# Mutations in an antibody Fv modelled against a Holdemanella CPCC protein

The starting design was an antibody Fv that sat with loops from both its heavy chain (HC) and light chain (LC) against a cysteine-rich CPCC domain-containing protein from Holdemanella. All structures and binding outcomes were computed, with none measured.

Target sequence: MCPVCGKYRFTGCGSFDICKFCGWEDDDLMEDNPDYSGGANDLSLNDFRKEYQKKIQENPNYKWIIEVDKKRK

Starting design: VH: QVQLVQSGAEVKKPGASVKVSCKASGYTFTHYAINWVRQAPGQGLEWMGLINPYSGFTNYAQKLQGRVTMTTDTSTSTAYMELRSLRSDDTAVYYCARENKGGAFDYWGQGTLVTVSS VL: DIQMTQSPSSLSASVGDRVTITCKASQNIDDYLGWYQQKPGKAPKRLIYSASKLDSGVPSRFSGSGSGTEFTLTISNLQPEDFATYYCQQYIVKPYTFGQGTKLEIK

Predicted complex (target, then binder):
Amino acid sequence: MCPVCGKYRFTGCGSFDICKFCGWEDDDLMEDNPDYSGGANDLSLNDFRKEYQKKIQENPNYKWIIEVDKKRK
Amino acid sequence: QVQLVQSGAEVKKPGASVKVSCKASGYTFTHYAINWVRQAPGQGLEWMGLINPYSGFTNYAQKLQGRVTMTTDTSTSTAYMELRSLRSDDTAVYYCARENKGGAFDYWGQGTLVTVSS
Amino acid sequence: DIQMTQSPSSLSASVGDRVTITCKASQNIDDYLGWYQQKPGKAPKRLIYSASKLDSGVPSRFSGSGSGTEFTLTISNLQPEDFATYYCQQYIVKPYTFGQGTKLEIK
């Protein structure tokens, strides 16, 4: 399950799948090291969680892929 | 400084197997996925699959599922791709490539020509 | 699977020209798009990632743009060393897929 939002099932541990709800990329080295920022995501897991919580607080129905589509249109 | 060096060209008969190696240097091997991409003569690029050297997780292209195995040896920083039950349409140059975080494939091996002929 | 369609399949241009190669995705890929240059007998070389971010050491005459489903690679002030085949690639979902390639020939 996505360690940020808990709503998305990846194909396995360290799959590099991207969560459609929050945009977290499944990098299990970063997930084992939640303050490490040198992996597949620009933010560490802990920083990404903080940013996601801000987005949910501003819009409880936030979904990463839906917001991307709106901005692209 | 980052280098991916592949094993030499191979000639095989149909039904045989081939195992291509990809030795990495100049970076922490377990921090990046290794992808395998092939290119038939005069054709475009085809993604074959990936391996995560940290977890050992693999994802294979569906058309190759059951015929391909990707492995790593972290003590030698080497990735391997084995393709079994070879057919003539498996003739291609096989590349390993490092997946950069969110950035596609930033470094590629030199390629390994595998020729399958009767 | 996401289909990546490049146009044109080939083109000819002169040194100093500005050329544009397009890539269309069958589904929204956000900015998860890379551009590669491949010269005969060589491995592909990454030029651009995240649709518009130039790889280090790539001349600034290369630029990428687009998001969602339509993307362009632009080469300004075309140089003799720019003749090659160019590929786009999506990396948002597996299987990762490439465009069929665009062969650029210098007149």

Numbering is sequential along each chain, and residues without an HC or LC label belong to the target. CDR-H2 covered the stretch from Thr11 to Phe16 and reached the helical residues Asp28, Leu29 and Asp32. CDR-H3 lay by Glu25 and the loop around Gly39. The LC met Asp17, Ile18 and the region from Trp64 to Arg72. Each design was made from and compared with the template, meaning the best design up to that point.

## Methionine in place of HC Ala33

The predicted change with methionine was a decrease in binding. HC Ala33, in CDR-H1, had rested against Phe16, and the mutant could not be placed reliably on the target. There was probably too little room for a longer side chain.

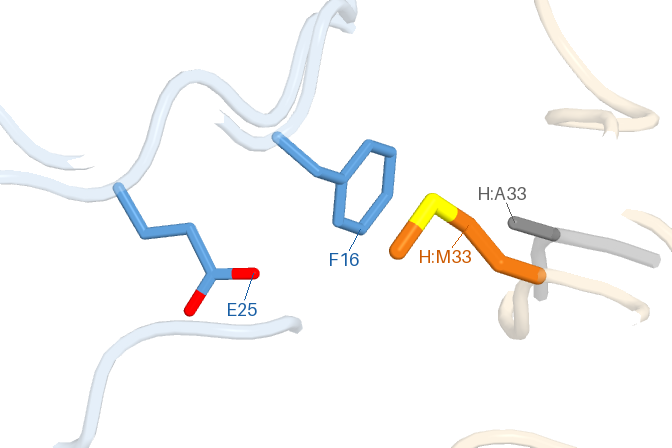
Methionine (orange) in place of HC Ala33 (gray), with target Phe16 and Glu25 (blue). Dashes in these pictures mark polar contacts in a single prediction; some don't hold up in repeat predictions, and the text doesn't count them.

## Tyrosine in place of HC Phe57

Tyrosine left predicted binding essentially unaffected. The CDR-H2 phenylalanine had lain across Thr11, Gly12, Gly14 and Ser15, where the glycines leave backbone accessible to a flat ring. Tyrosine covered much the same surface and hydrogen-bonded to Thr11, without evident benefit. The template was unchanged.

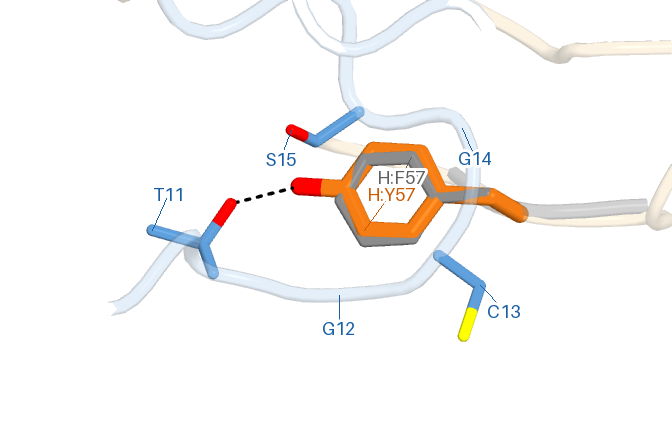
Tyrosine in place of HC Phe57, with target Thr11 to Ser15.

## Isoleucine in place of HC Asn52, arginine in place of LC Tyr91, valine in place of LC Tyr96

This design was expected to bind more weakly than the template, and its pose was uncertain. HC Asn52 had touched Phe16 and hydrogen-bonded to Asp28 and the Gly14 backbone, bonds that an isoleucine side chain cannot make. LC Tyr91 and LC Tyr96 had only grazed Ile18 and Phe16, respectively. The lost bonds were a plausible cause, though not an isolated one.

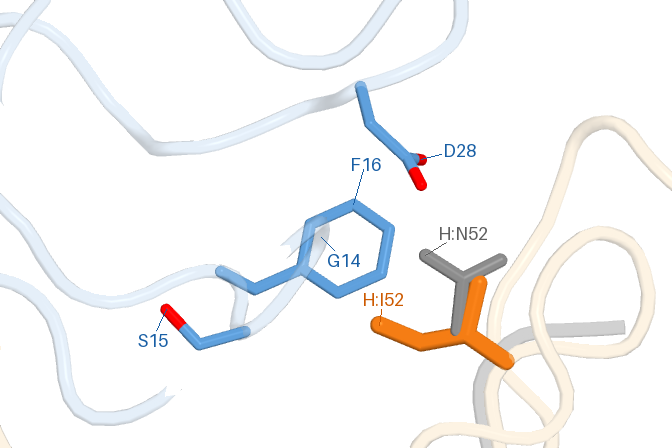
Isoleucine in place of HC Asn52, overlaid on the template pose with target Gly14, Ser15, Phe16 and Asp28.

## Tyrosine in place of HC Lys101, leucine in place of LC Asp30, arginine in place of LC Ile92

Predicted affinity decreased, and no dependable pose emerged. HC Lys101 had contacted Gly39 and Ala40 and formed a salt bridge with Asp42. LC Asp30 had touched Val68 and paired with Arg72, while LC Ile92 had brushed Ile18 and Trp64. Neither salt bridge could survive with uncharged replacements, which may have contributed.

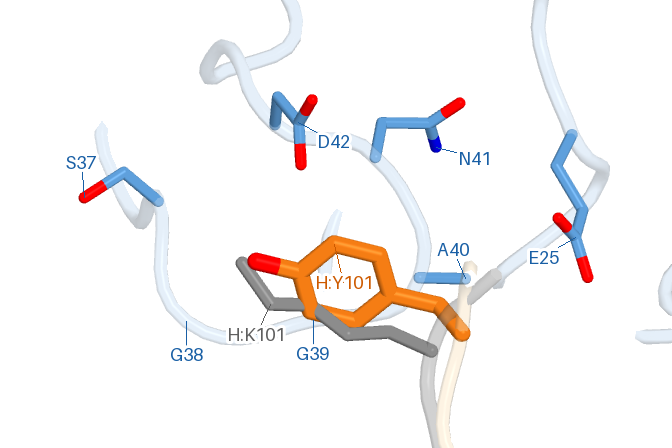
Tyrosine in place of HC Lys101, overlaid on the template pose with target Glu25 and Ser37 to Asp42.

## Arginine in place of HC Tyr54, arginine in place of LC Asp30

With the two arginines, predicted binding was far higher. HC Tyr54 had leaned on Asp28, Leu29 and Asp32, hydrogen-bonding to the last. Arginine still touched Leu29, formed salt bridges with both aspartates and bonded to the Asp28 backbone, a good match for this acidic patch.

LC Arg30 exchanged the aspartate's Val68 and Arg72 contacts for packing against Trp64 and Ile65 and hydrogen bonds to the Trp64 and Glu67 backbone. LC Ile92 also settled against Trp64, while HC Ser55 lost its bond to Asp28 and moved against Cys13. This design became the template, although the arginines' separate contributions were unresolved.

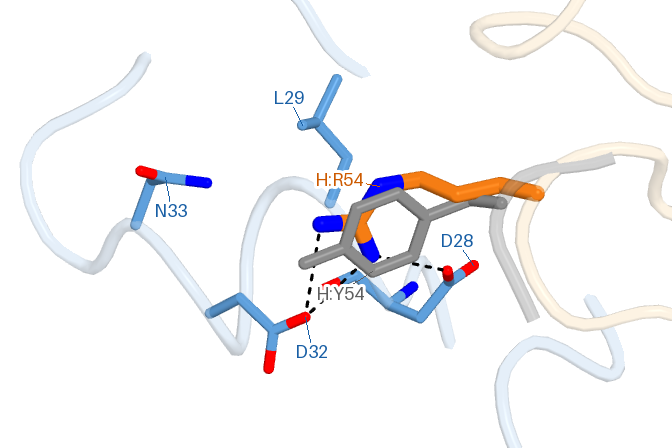
Arginine in place of HC Tyr54, with target Asp28, Leu29, Asp32 and Asn33.

## Isoleucine in place of HC Lys101

Compared with the template, isoleucine was predicted to reduce affinity sharply, and it left the pose unresolved. The CDR-H3 lysine now ran along Gly38 to Ala40, hydrogen-bonding to the Gly38 backbone. Like tyrosine earlier, isoleucine lacked the flexible reach and charged amine that this loop appeared to favor.

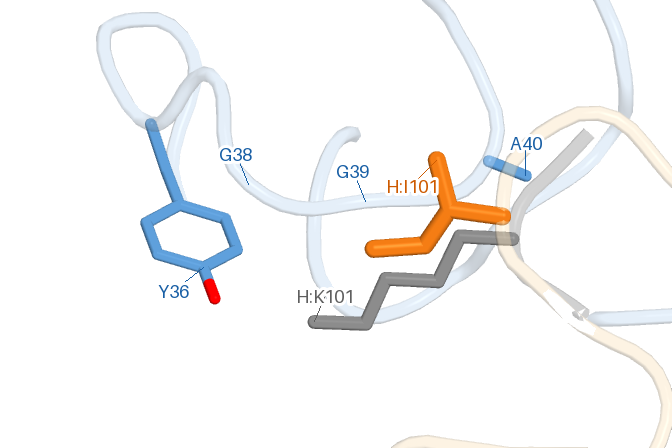
Isoleucine in place of HC Lys101, overlaid on the template pose with target Tyr36 and Gly38 to Ala40.

## Tyrosine in place of HC Arg54, leucine in place of LC Ala51

Modelled binding decreased with this pair. Tyrosine regained its hydrogen bond to Asp32 but gave up the arginine's salt bridges, and HC Ser55 lost hold of Cys13, although HC His31 recovered a bond to Tyr36. Neither residue at LC position 51 steadily touched the target, so the lost charge was the likelier cause.

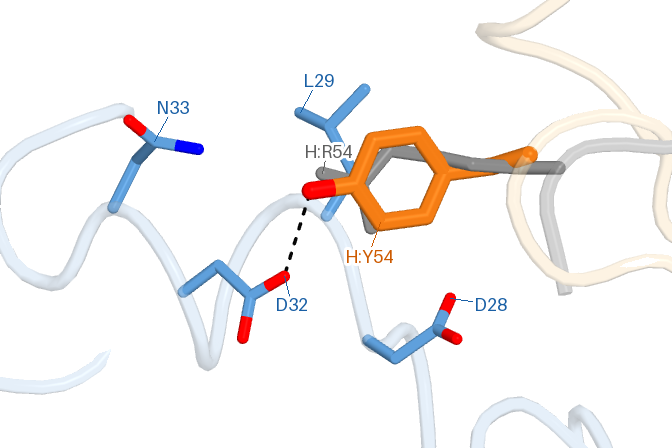
Tyrosine in place of HC Arg54, with target Asp28, Leu29, Asp32 and Asn33.

## Leucine in place of HC His31, asparagine in place of HC Phe57, arginine in place of LC Ser52

The net prediction was much poorer binding, with no trustworthy pose. HC His31 had touched Leu29, HC Phe57 had covered the Thr11 loop, and LC Ser52 had made no stable contact. Removing the broad ring was a possible cause, confounded by the other mutations.

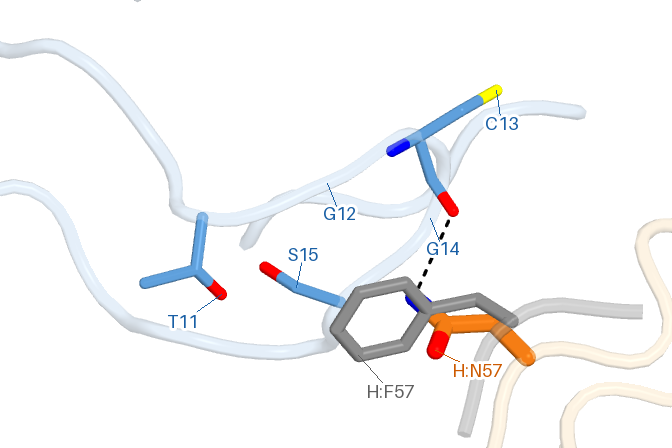
Asparagine in place of HC Phe57, with target Thr11 to Ser15.

## Lysine in place of HC His31, tyrosine in place of HC Phe57, tyrosine in place of HC Glu99

This combination was expected to bind more strongly than the template. HC Glu99 had sat near the like-charged Glu25, whereas tyrosine hydrogen-bonded to it and lay against Phe16. HC Lys31 kept the Leu29 contact and added a bond to Tyr36. HC Tyr57 again bonded to Thr11, and LC Lys94 lost a bond to the Phe16 backbone.

Because HC Tyr57 alone had been neutral earlier, the gain probably came from the other mutations, perhaps through relief of charge repulsion. All three were carried forward.

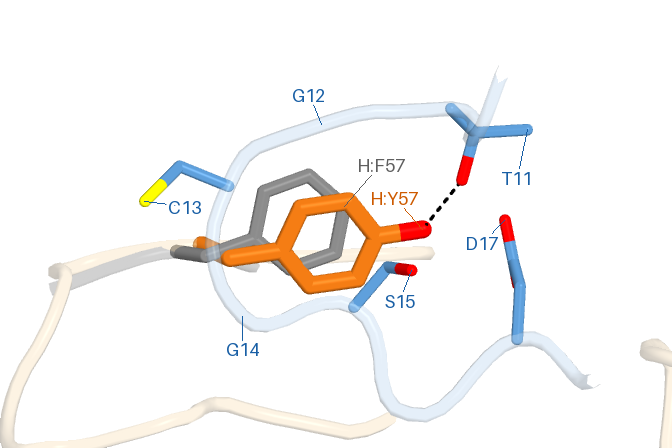
Tyrosine in place of HC Phe57, with target Thr11 to Ser15 and Asp17.

## Isoleucine in place of HC Tyr57

Predicted affinity fell steeply with isoleucine, and the Fv could not be positioned with confidence. Tyrosine had spanned Thr11, Gly12, Gly14 and Ser15. Since phenylalanine had served about equally well, the missing flat ring probably mattered more than the missing hydroxyl.

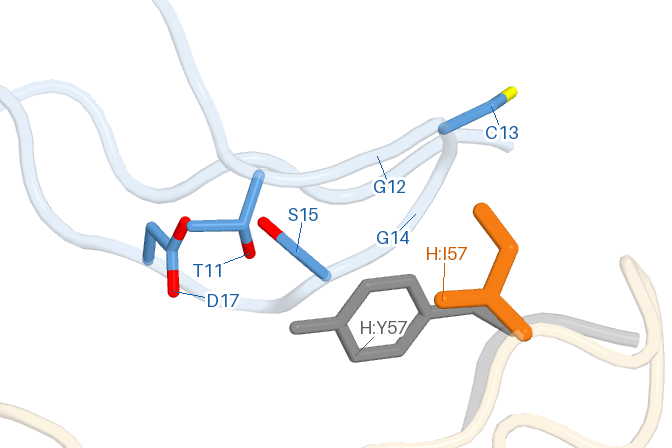
Isoleucine in place of HC Tyr57, overlaid on the template pose with target Thr11 to Ser15 and Asp17.

## Asparagine in place of HC Tyr57, histidine in place of HC Tyr99

For this pair, computed binding was lower. Of the former ring's partners, HC Asn57 reached only Ser15. HC His99 retained the Phe16 contact and Glu25 hydrogen bond but packed less against Glu25, while LC Lys94 regained its Phe16 backbone bond. Reduced coverage at either mutated site could have accounted for the decline.

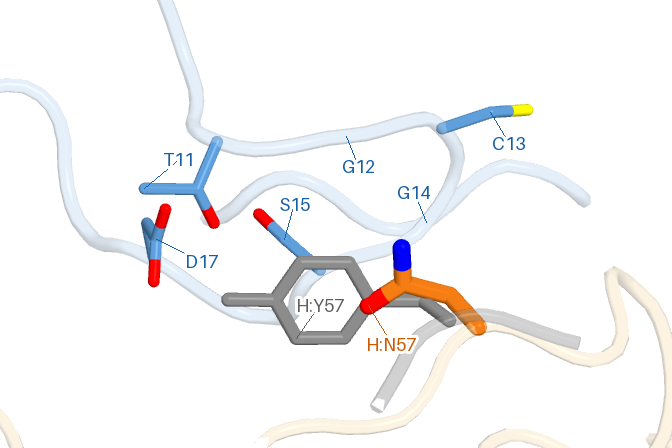
Asparagine in place of HC Tyr57, with target Thr11 to Ser15 and Asp17.

## Lysine in place of LC Tyr32

Relative to the template, lysine was predicted to enhance affinity. Both residues at this CDR-L1 position rested against Ile18 and Trp64, so the contacts did not explain the gain. Lysine can pack through its aliphatic chain, and its charge may have suited the target's many acidic residues. This design became the template.

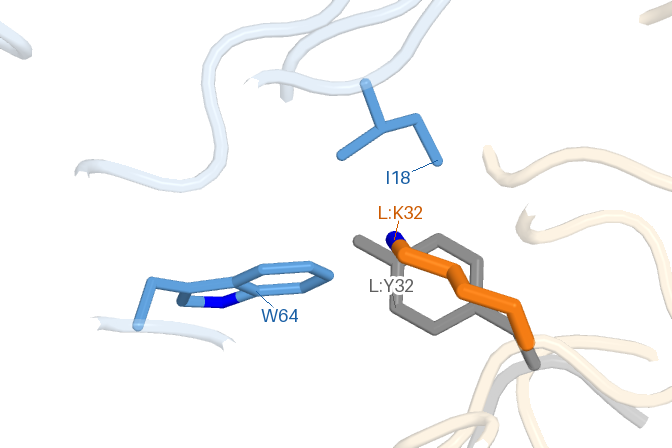
Lysine in place of LC Tyr32, with target Ile18 and Trp64.

## Glutamine in place of HC Ser55, tyrosine in place of LC Arg30, proline in place of LC Ile92

The predicted change was a large decrease in binding. LC Tyr30 stayed against Trp64 and Ile65 but lacked the arginine's backbone bonds, and LC Pro92 left Trp64 and only skimmed Ile18. HC Gln55 traded a Cys13 backbone bond for one to Asp28.

LC Asn28 also lost its bond to the Ile65 backbone, and HC contacts with Thr11 and Gly39 lapsed. A new salt bridge between LC Lys53 and Asp42 apparently did not offset these scattered losses.

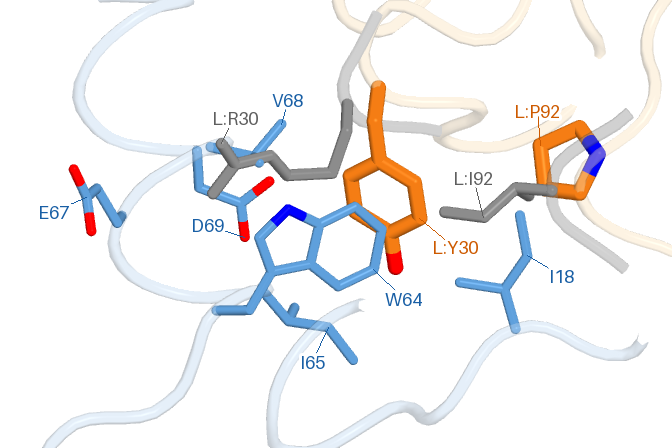
Tyrosine in place of LC Arg30 and proline in place of LC Ile92, with target Ile18, Trp64, Ile65 and Glu67 to Asp69.

## Lysine in place of HC Arg54, lysine in place of LC Arg30

The two lysines gave poorer predicted binding. HC Lys54 preserved the salt bridges but lost the Asp28 backbone bond, and LC Lys30 held Trp64 and Ile65 but lost Glu67. Charge alone therefore seemed insufficient at one or both sites, where arginine's guanidinium could donate hydrogen bonds over a wider span.

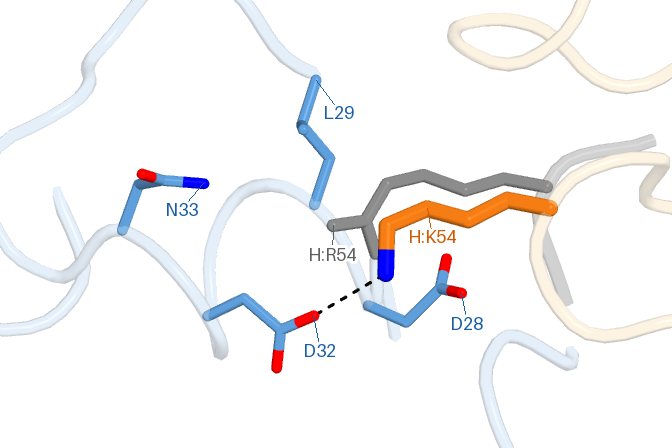
Lysine in place of HC Arg54, with target Asp28, Leu29, Asp32 and Asn33.

## Alanine in place of HC Asn52

The alanine design was expected to bind far more weakly than the template, and it yielded no credible pose. Asparagine had linked the Gly14 backbone to Asp28 while touching Phe16. Together with the earlier isoleucine design, this suggested a need for the polar amide.

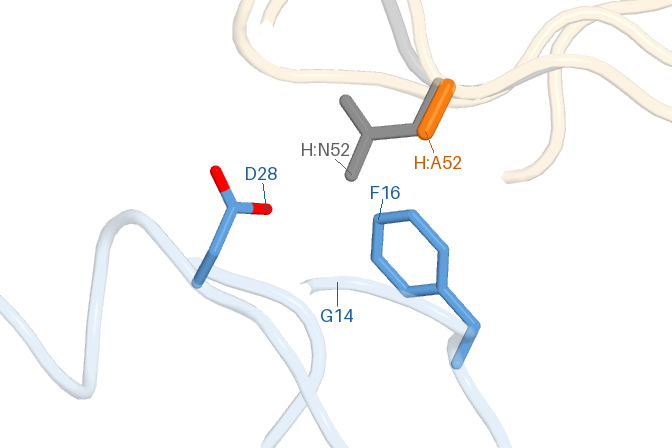
Alanine in place of HC Asn52, overlaid on the template pose with target Gly14, Phe16 and Asp28.

## Aspartate in place of HC Gly102, lysine in place of LC Arg30, glycine in place of LC Ser50

Modelled affinity decreased. LC Lys30 again lost the arginine's hold on Glu67. HC Gly102 had grazed Ala40, whereas aspartate made no lasting contact, and LC position 50 had none before or after. The recurring Glu67 loss was suggestive, but this lysine was never tested alone.

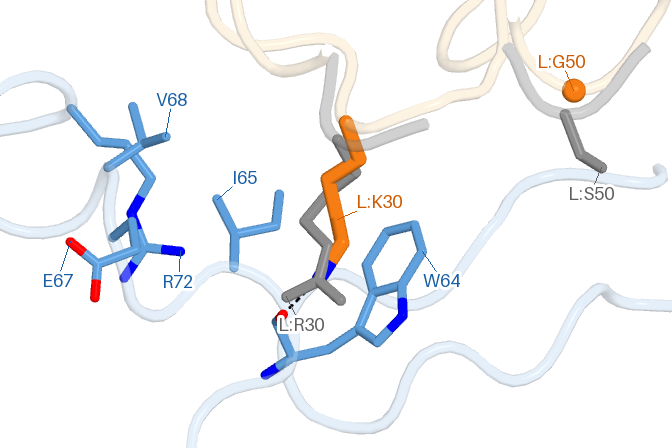
Lysine in place of LC Arg30 and glycine in place of LC Ser50, with target Trp64, Ile65, Glu67, Val68 and Arg72.

## The best design and the target's preferences

The best design carried HC Lys31, Arg54, Tyr57 and Tyr99 with LC Arg30 and Lys32. It had a confidently modelled interface and was predicted to bind far better than the start.

Final design: VH: QVQLVQSGAEVKKPGASVKVSCKASGYTFTKYAINWVRQAPGQGLEWMGLINPRSGYTNYAQKLQGRVTMTTDTSTSTAYMELRSLRSDDTAVYYCARYNKGGAFDYWGQGTLVTVSS VL: DIQMTQSPSSLSASVGDRVTITCKASQNIRDKLGWYQQKPGKAPKRLIYSASKLDSGVPSRFSGSGSGTEFTLTISNLQPEDFATYYCQQYIVKPYTFGQGTKLEIK

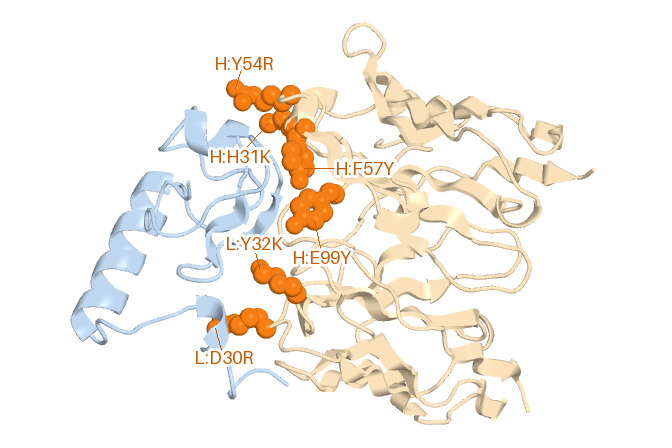
The final complex, with the target pale blue, the Fv pale orange and side chains differing from the start as orange spheres.

Single mutations gave the clearest guidance. The predictions favored a small residue at HC 33 beside Phe16, asparagine at HC 52 between Gly14 and Asp28, and an aromatic ring at HC 57 over the Thr11 loop. They also favored lysine at HC 101 along the Gly39 loop and at LC 32 against Ile18 and Trp64.

Combined mutations pointed to arginine at HC 54 for Asp28 and Asp32, and at LC 30 for the Trp64 and Glu67 backbone. Less directly, they supported tyrosine at HC 99 and lysine at HC 31. The predictions argued against crowding Phe16, placing an acid beside Glu25, replacing the HC 57 ring with a non-aromatic side chain, and giving up the side chains that hydrogen-bonded to the target's backbone.